The starting design was a 94-residue minibinder of three helices, modelled against an RES domain-containing protein from Neisseriales.

Target sequence: MIAWRISRFEDLRGLGGIRARGRWHNAGQPIVYLADHAASAMLEMLVHSEFAVLPNTFTLLKVDIPDGLVQALDPAQLSADWRDDQEQTRALGDTWLAQAPGAVLRVPSALAVEGWNYLLNPVHPDAAACKILAAMQAPLDPRFRPG

Starting binder sequence: NFRARRYQRIARKSRATIDEQRGNVKDPAEKASYEREKRALQAALRKLRAKVEELLALERAHAHHHRIRRVAAEVERLHQEAFELLFDLTYGIY

Here is the predicted structure of the unmutated complex.
Amino acid sequence: MIAWRISRFEDLRGLGGIRARGRWHNAGQPIVYLADHAASAMLEMLVHSEFAVLPNTFTLLKVDIPDGLVQALDPAQLSADWRDDQEQTRALGDTWLAQAPGAVLRVPSALAVEGWNYLLNPVHPDAAACKILAAMQAPLDPRFRPG
Amino acid sequence: NFRARRYQRIARKSRATIDEQRGNVKDPAEKASYEREKRALQAALRKLRAKVEELLALERAHAHHHRIRRVAAEVERLHQEAFELLFDLTYGIY
């Protein structure tokens, strides 16, 4: 399957997860967040950036994930209000990283209804089978940025 | 000026990001990598600031349009670089 990430660094080491927490993890552990579509990756960038700081272009990574490496998060583990409860989602992600049952976990997107994000555990042995197929400069439509 | 305000906003967001991340990296090797990336962002912001100041001086002096366009293109390139360094420092997707 194909997943998408915005980053100029052409690696899947997930070192940013050590520095900062995300929705599905607390700081101090490597992790890679991937989106199910290039548009979903752009939506994440737009939501987390001020319009004034947005660039003219961004680097988009196309990532191949072998289908057999993907486990789905059991939806029964999520409360109805999980989008507003990041302590819950961080605890689930931290447990998944620590137990390391697989290299990739599919989780629901908080931003795109019926959309998916993929968590890649870089220290899992099977993570090496995930490959960056392309790094490309993509334009950001000028309607998203001033000037 | 739009470009001066744009620089001020990315510089402010960069400072806030660094403050929020303070102390989170414990392992010495990973801390060294983080510090290098932080310094790279700070250097990129200094270059961007200097180029924005150059552009504003040219505009105030009513310099030739070709020269203003060349420096403005460099401002855009430096802003792109700073944003990418900041975005990677913040883990990319929130």
């Amino acid at each position: 399957m194909i997943a998408w990430r915005i980053s100029r660094f052409e690696d899947l080491r997930g070192l940013g997860g050590i520095r900062a927490r995300g929705r599905w993890h607390n700081a101090g552990q490597p992790i890679v967040y991937l989106a199910d579509h290039a548009a979903s990756a752009m939506l994440e960038m737009l939501v987390h950036s001020e319009f004034a700081v947005l660039p003219n272009t961004f680097t988009l990574l196309k990532v191949d994930i072998p289908d057999g490496l993907v486990q789905a998060l059991d939806p029964a583990q999520l409360s109805a209000d999980w989008r507003d409860d990041q302590e819950q989602t961080r605890a689930l992600g931290d447990t998944w990283l620590a137990q390391a049952p697989g290299a990739v976990l599919r989780v629901p997107s908080a931003l795109a209804v019926e959309g998916w994000n993929y968590l890649l555990n870089p220290v899992h042995p099977d993570a090496a089978a995930c490959k960056i197929l392309a790094a490309m400069q993509a334009p950001l439509d000028p309607r998203f940025r001033p000037g | 000026n739009f470009r001066a305000r744009r620089y001020q906003r990315i510089a402010r967001k960069s400072r806030a990001t660094i403050d929020e991340q303070r102390g989170n990296v414990k392992d010495p090797a990973e801390k060294a990598s983080y510090e290098r990336e932080k310094r790279a962002l700070q250097a990129a912001l200094r270059k961007l600031r200097a180029k924005v100041e150059e552009l504003l001086a040219l505009e105030r002096a009513h310099a030739h349009h070709h020269r203003i366009r060349r420096v403005a293109a460099e401002v855009e390139r430096l802003h792109q670089e700073a944003f990418e360094l900041l975005f990677d420092l913040t883990y990319g997707i929130y």

The binder's first helix lay along target residues H48 to L54 and reached the target's C-terminus. The end of that helix, the following loop and the second helix surrounded target R19. The third helix crossed target M45, V53 to T57 and I6 to F9, and ended in a short tail that met the surface around target Y33. All structures and effects on binding described here came from computation, with no experimental measurement. Each mutant was made from the best design so far and compared with it.

The E84Y mutant ranked about level with the starting design, and the edit was not kept. In the third helix, E84 had rested against target R8. Tyrosine preserved that contact, extended to target F58 and T59, and hydrogen-bonded to the T59 backbone, while binder F83 lost its contact with target V53. The wider footprint brought no net predicted benefit.

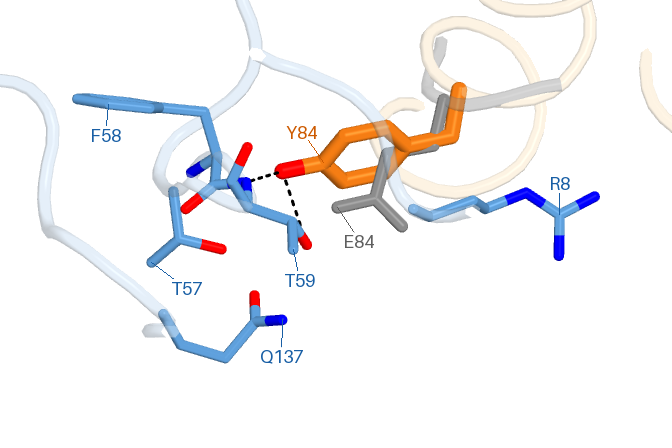
E84Y is shown with the old side chain in gray, the new one in orange, and target R8, T57, F58, T59 and Q137 in blue. Dashes in these pictures mark polar contacts in a single prediction; only those that persist from model to model count as bonds in the text.

F87M outperformed the starting design in silico and was carried forward. The third-helix phenylalanine had lain against target I6 and M45, whereas methionine only grazed I6, and binder E76 lost its hydrogen bond to target N56. These losses did not explain the improvement. A flexible nonpolar chain may have been easier to accommodate here than a rigid ring.

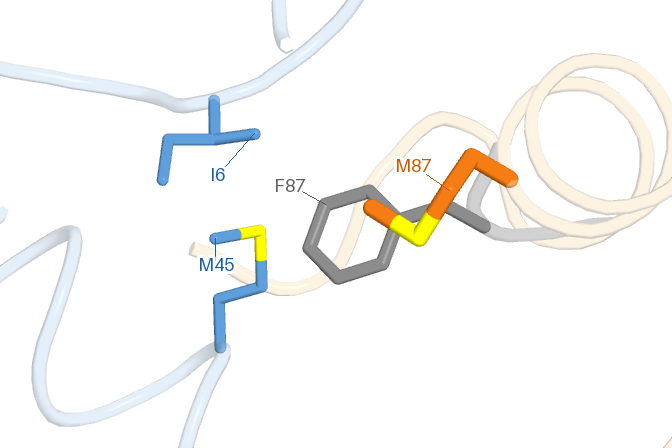
F87M is shown beside target I6 and M45.

With L89E, predicted affinity was far lower than for the F87M design. L89, near the end of the third helix, had hydrogen-bonded to target R19 through its backbone. The mutant could not be placed reliably on the target, so its contacts were unknown. Because glutamate offers the same backbone groups, the cost probably arose from the added charge or the lost hydrophobic side chain.

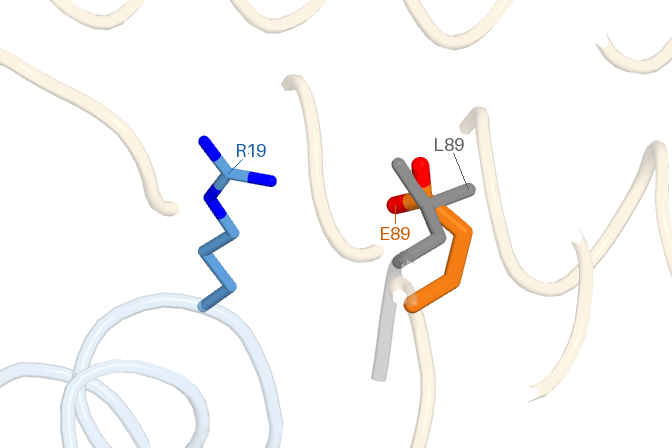
L89E is shown with target R19.

R6I ranked lower than the best design so far. The first-helix arginine had donated hydrogen bonds to the backbone of target A52 and L54, despite lying near the like charge of target R145. Isoleucine only brushed target A52 and R145. Those backbone bonds were apparently worth more than any relief from charge repulsion.

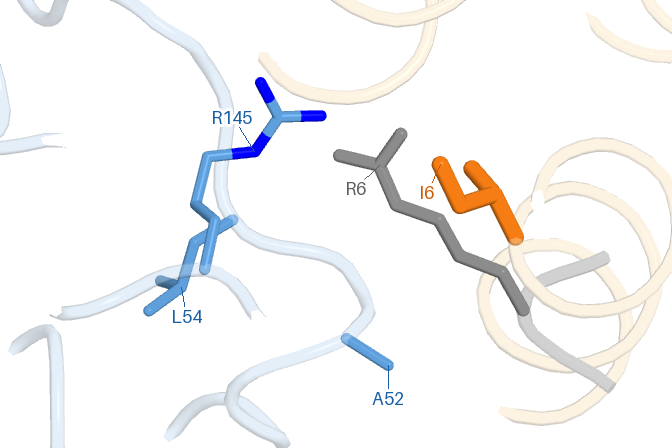
R6I appears alongside target A52, L54 and R145.

F83Y left predicted affinity essentially unchanged and was not retained. Either ring at this third-helix position sat against target V53 and P55, and in the mutant binder F2 also reached target G147. The aromatic ring seemed to be what suited this nonpolar patch, with the extra hydroxyl finding no hydrogen-bond partner on the target.

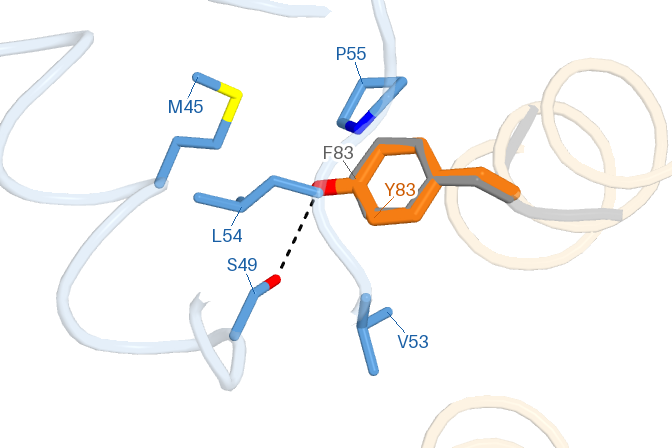
F83Y is drawn with target M45, S49, V53, L54 and P55.

The D88I mutant underperformed in silico. In the best design so far, D88 of the third helix formed a salt bridge with target R8 and leaned on target F9. Isoleucine made only marginal contact with target F9 and R19. Hydrogen bonds from binder Q80 to target T57 and from binder R6 to target L54 also disappeared, suggesting that the charge pair helped to seat a wider stretch of the interface.

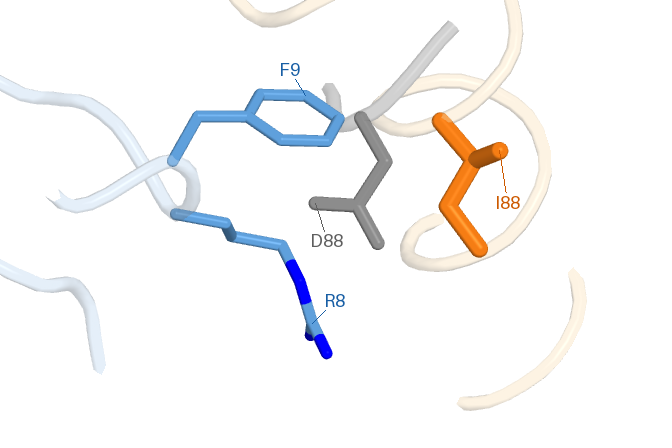
D88I is shown next to target R8 and F9.

Predicted affinity was lower for V25W. Valine, in the loop after the first helix, had touched target R19, and tryptophan did too. However, neighbouring binder N24 lost both its close contact with R19 and its hydrogen bond to that residue's backbone, although binder F2 gained contact with target G147. The bulky indole probably disturbed the fit of the loop.

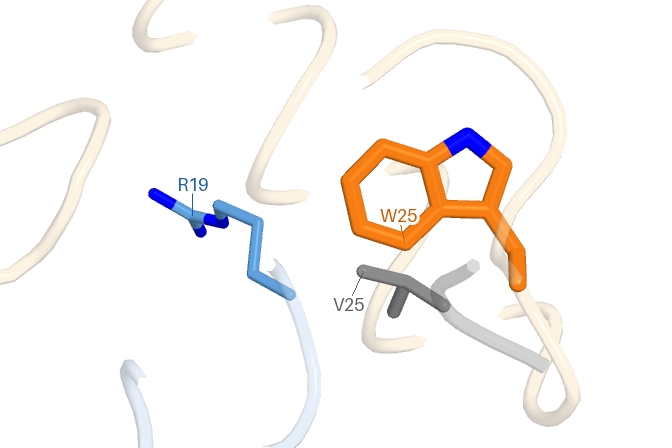
V25W appears with target R19.

E76R ranked far lower than the best design so far. E76, in the third helix, had made only glancing contact with target N56, and the mutant gave no dependable bound structure. So light a contact did not explain the loss. In the starting design, however, E76 had paired with target R145, so reversing its charge may have introduced repulsion there.

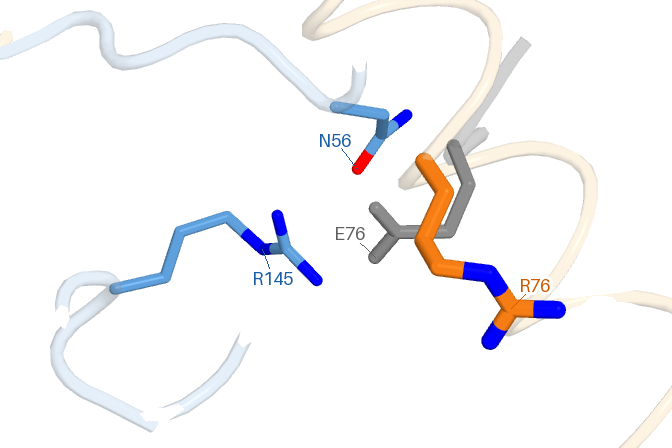
E76R is shown with target N56 and R145.

In silico, L85V underperformed. Both side chains at this third-helix position only skimmed target R8. The differences lay around target R19, which lost contact with binder V25 and Y34 and gained a hydrogen bond with binder S33. Valine is shorter than leucine and less suited to a helix, so it may have acted indirectly by altering how the binder's helices fitted together.

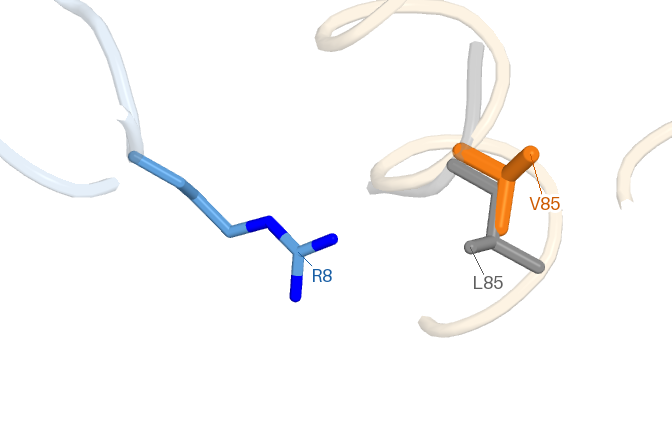
L85V is drawn beside target R8.

E37Q ranked far higher, making F87M+E37Q the best design so far. In the second helix, the salt bridge from E37 to target R19 became a neutral hydrogen bond. The binder's tail also engaged more closely: Y91 hydrogen-bonded to target R19, while I93 formed a backbone-to-backbone hydrogen bond with target I6 and met target M45. Glutamine may have held the arginine in a way that better accommodated the tail, outweighing the lost charge pair.

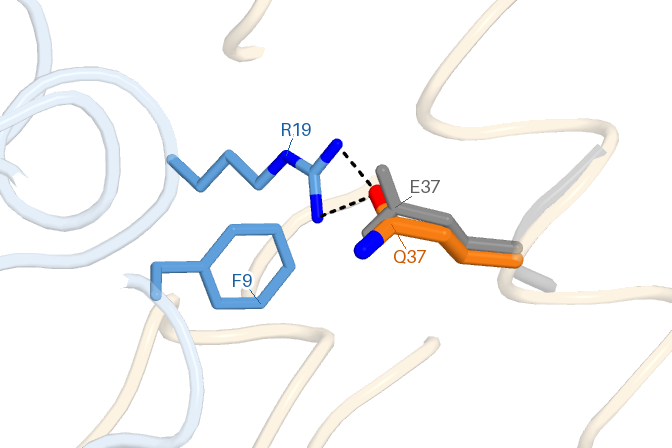
E37Q is shown alongside target F9 and R19.

The F2Y mutant performed about as well in silico as F87M+E37Q, which stayed in place. At the start of the first helix, both rings rested on target P146. The hydroxyl added no contact, consistent with an interaction that needed only an aromatic face against the proline.

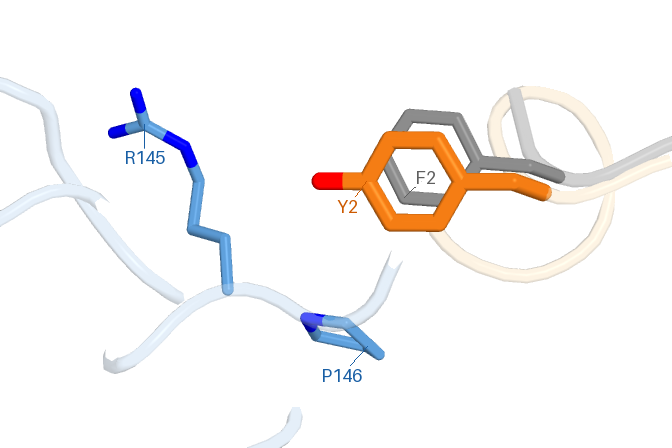
F2Y appears next to target R145 and P146.

For M87E, predicted affinity was far lower. Methionine had by then been in light contact with target H48. Glutamate instead lay against target R8 and hydrogen-bonded to its backbone, and the binder shifted on the target. The first helix gained contacts with target A52, P146 and G147, but binder R6 and K13 lost their hydrogen bonds to the backbone of target L54 and H48. A charge at this position seemed to draw the binder away from a more favorable arrangement.

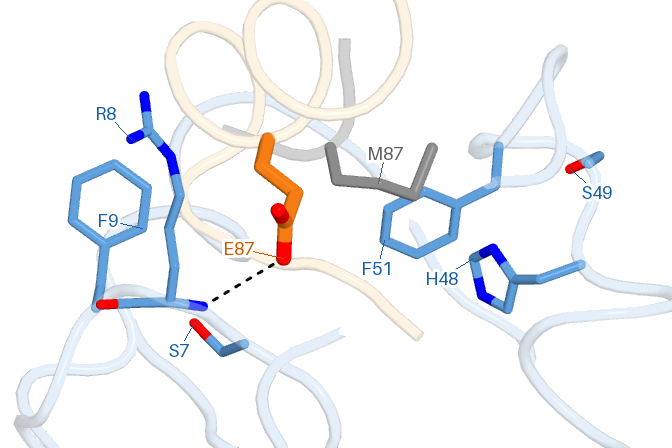
M87E is drawn with target S7, R8, F9, H48, S49 and F51.

Q21L outperformed the best design so far in silico and was kept, giving F87M+E37Q+Q21L. Glutamine, late in the first helix, had contacted target R19, and leucine covered target A20 as well. Binder T90 also reached A20, and binder Y94 exchanged target E44 for target R5. Binder I93 traded its backbone bond to target I6 for a packing contact, and binder K13 no longer pressed against target H48. Leucine plausibly made a better match for the alanine methyl group and the aliphatic stem of the arginine.

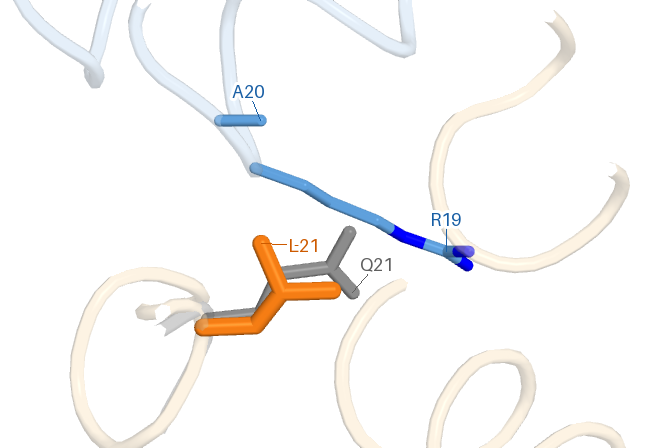
Q21L is shown beside target R19 and A20.

G92A ranked far lower than F87M+E37Q+Q21L. This tail glycine had sat lightly against target R5, I6 and S7. Alanine contacted S7 and made a backbone hydrogen bond to R5, but its neighbours rearranged. Binder Y91 lost its hydrogen bonds to target S7 and R19, and binder I93 gave up its bond to target R5 and moved toward target G16, H25 and Y33. The tail probably depended on the small size or backbone freedom of glycine.

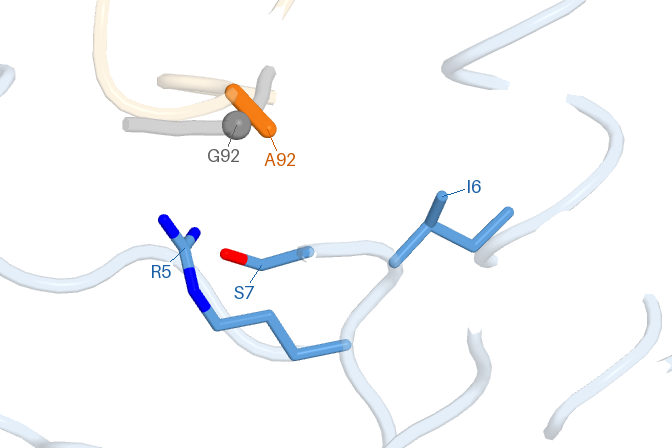
G92A appears with target R5, I6 and S7.

The Y94E mutant underperformed by a wide margin in silico. In the best design so far, the terminal Y94 filled the site that binder Y91 had occupied at the start, among target G16, G17, H25, I31 and Y33. It also touched target R5 and hydrogen-bonded to the backbone of target I31. No reliable placement emerged for the mutant, but a short, charged side chain was presumably a poor substitute for a ring in this pocket.

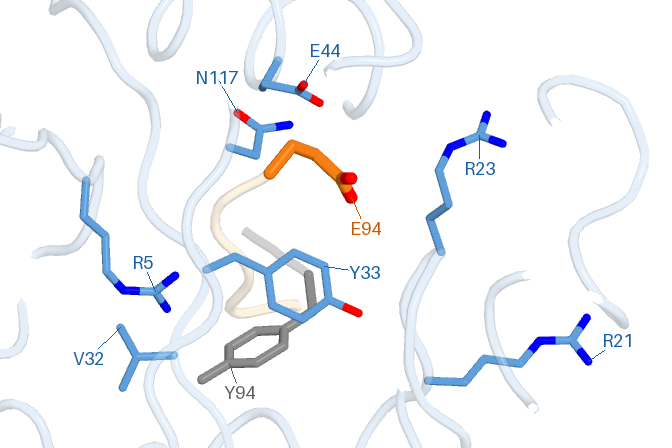
Y94E is laid onto the earlier design's pose, with target R5, R21, R23, V32, Y33, E44 and N117 drawn.

Y94I gave far lower predicted affinity. Of the tyrosine's partners, isoleucine retained only target G16 and Y33, with no hydrogen bond to target I31, and binder T90 lost contact with target A20. Together with Y94E, this suggested that hydrophobicity alone was insufficient. The pocket appeared to favor tyrosine's reach, flat ring or hydroxyl, although these mutants did not separate those features.

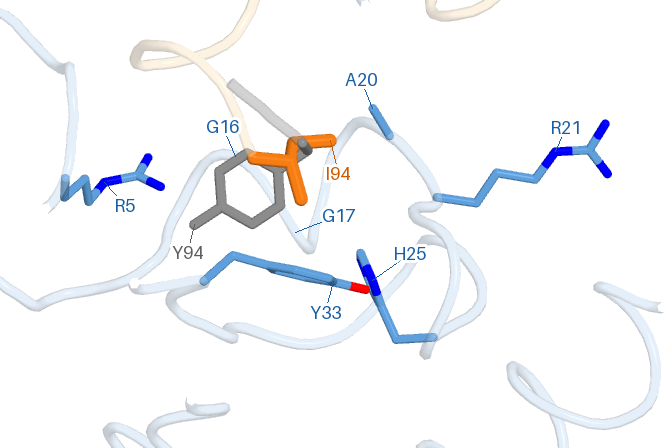
Y94I is shown among target R5, G16, G17, A20, R21, H25 and Y33.

With Y91E, the design ranked far lower. This tail tyrosine had nestled against target F9, L15, G16 and R19, hydrogen-bonding to R19 and, through its backbone, to target R5 and S7. Glutamate stayed in the site and bonded to the G16 backbone, but lost the R19 and S7 interactions and lay near the negative charge of target D11. Binder I93 also moved off target R5, I6 and M45. Repulsion and loss of the ring may both have unsettled the tail.

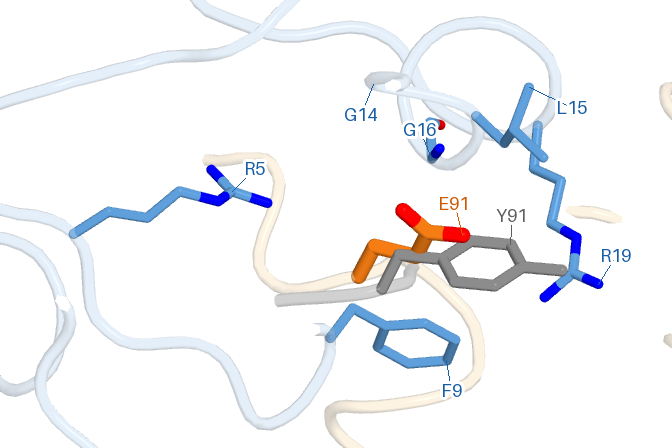
Y91E is drawn with target R5, F9, G14, L15, G16 and R19.

I10Y greatly underperformed the best design so far in silico. Both side chains at this first-helix position contacted target V53, but the mutant lost contacts along the third helix, between binder F83, M87 and T90 and target V53, H48 and A20, respectively. The larger ring may have acted as a wedge, holding that helix away from the target.

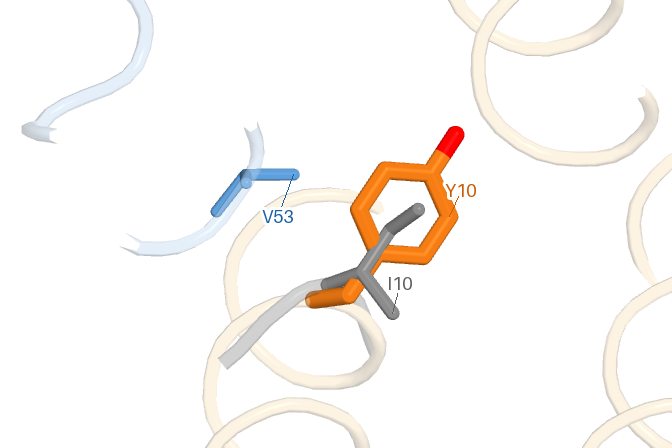
I10Y appears beside target V53.

The best design overall was F87M+E37Q+Q21L. It ranked far higher than the starting design, and its interface was predicted with confidence.

Final binder sequence: NFRARRYQRIARKSRATIDELRGNVKDPAEKASYERQKRALQAALRKLRAKVEELLALERAHAHHHRIRRVAAEVERLHQEAFELLMDLTYGIY

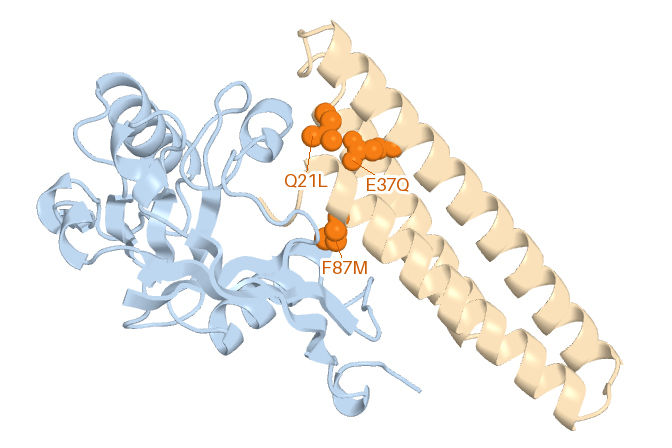
The whole final complex is shown with the target in pale blue, the binder in pale orange and the side chains changed by F87M+E37Q+Q21L as orange spheres.

Taken together, the predictions favored a binder with a closely fitted tail. This meant tyrosine at binder position 91 against target F9, L15 and R19, glycine at 92, and tyrosine at 94 in the pocket lined by target H25, I31 and Y33, with the tail's backbone bonded to target R5 and S7. Around target R19, they favored nonpolar leucine at binder position 21, compact valine at 25 and neutral, hydrogen-bonding glutamine at 37. Along the helices, the preferred binder residues were arginine at 6 to reach the target backbone, isoleucine at 10 against target V53, flexible methionine at 87 and aspartate at 88 opposite target R8, with glutamate kept at 76 and leucine at 85 and 89.

Binder positions 2 and 83 accepted either phenylalanine or tyrosine, and 84 accepted glutamate or tyrosine. The predictions disfavored glutamate at binder positions 87, 89, 91 and 94, arginine at 76, added bulk at 10, 25 and 92, and beta-branched aliphatic replacements at 6, 85, 88 and 94.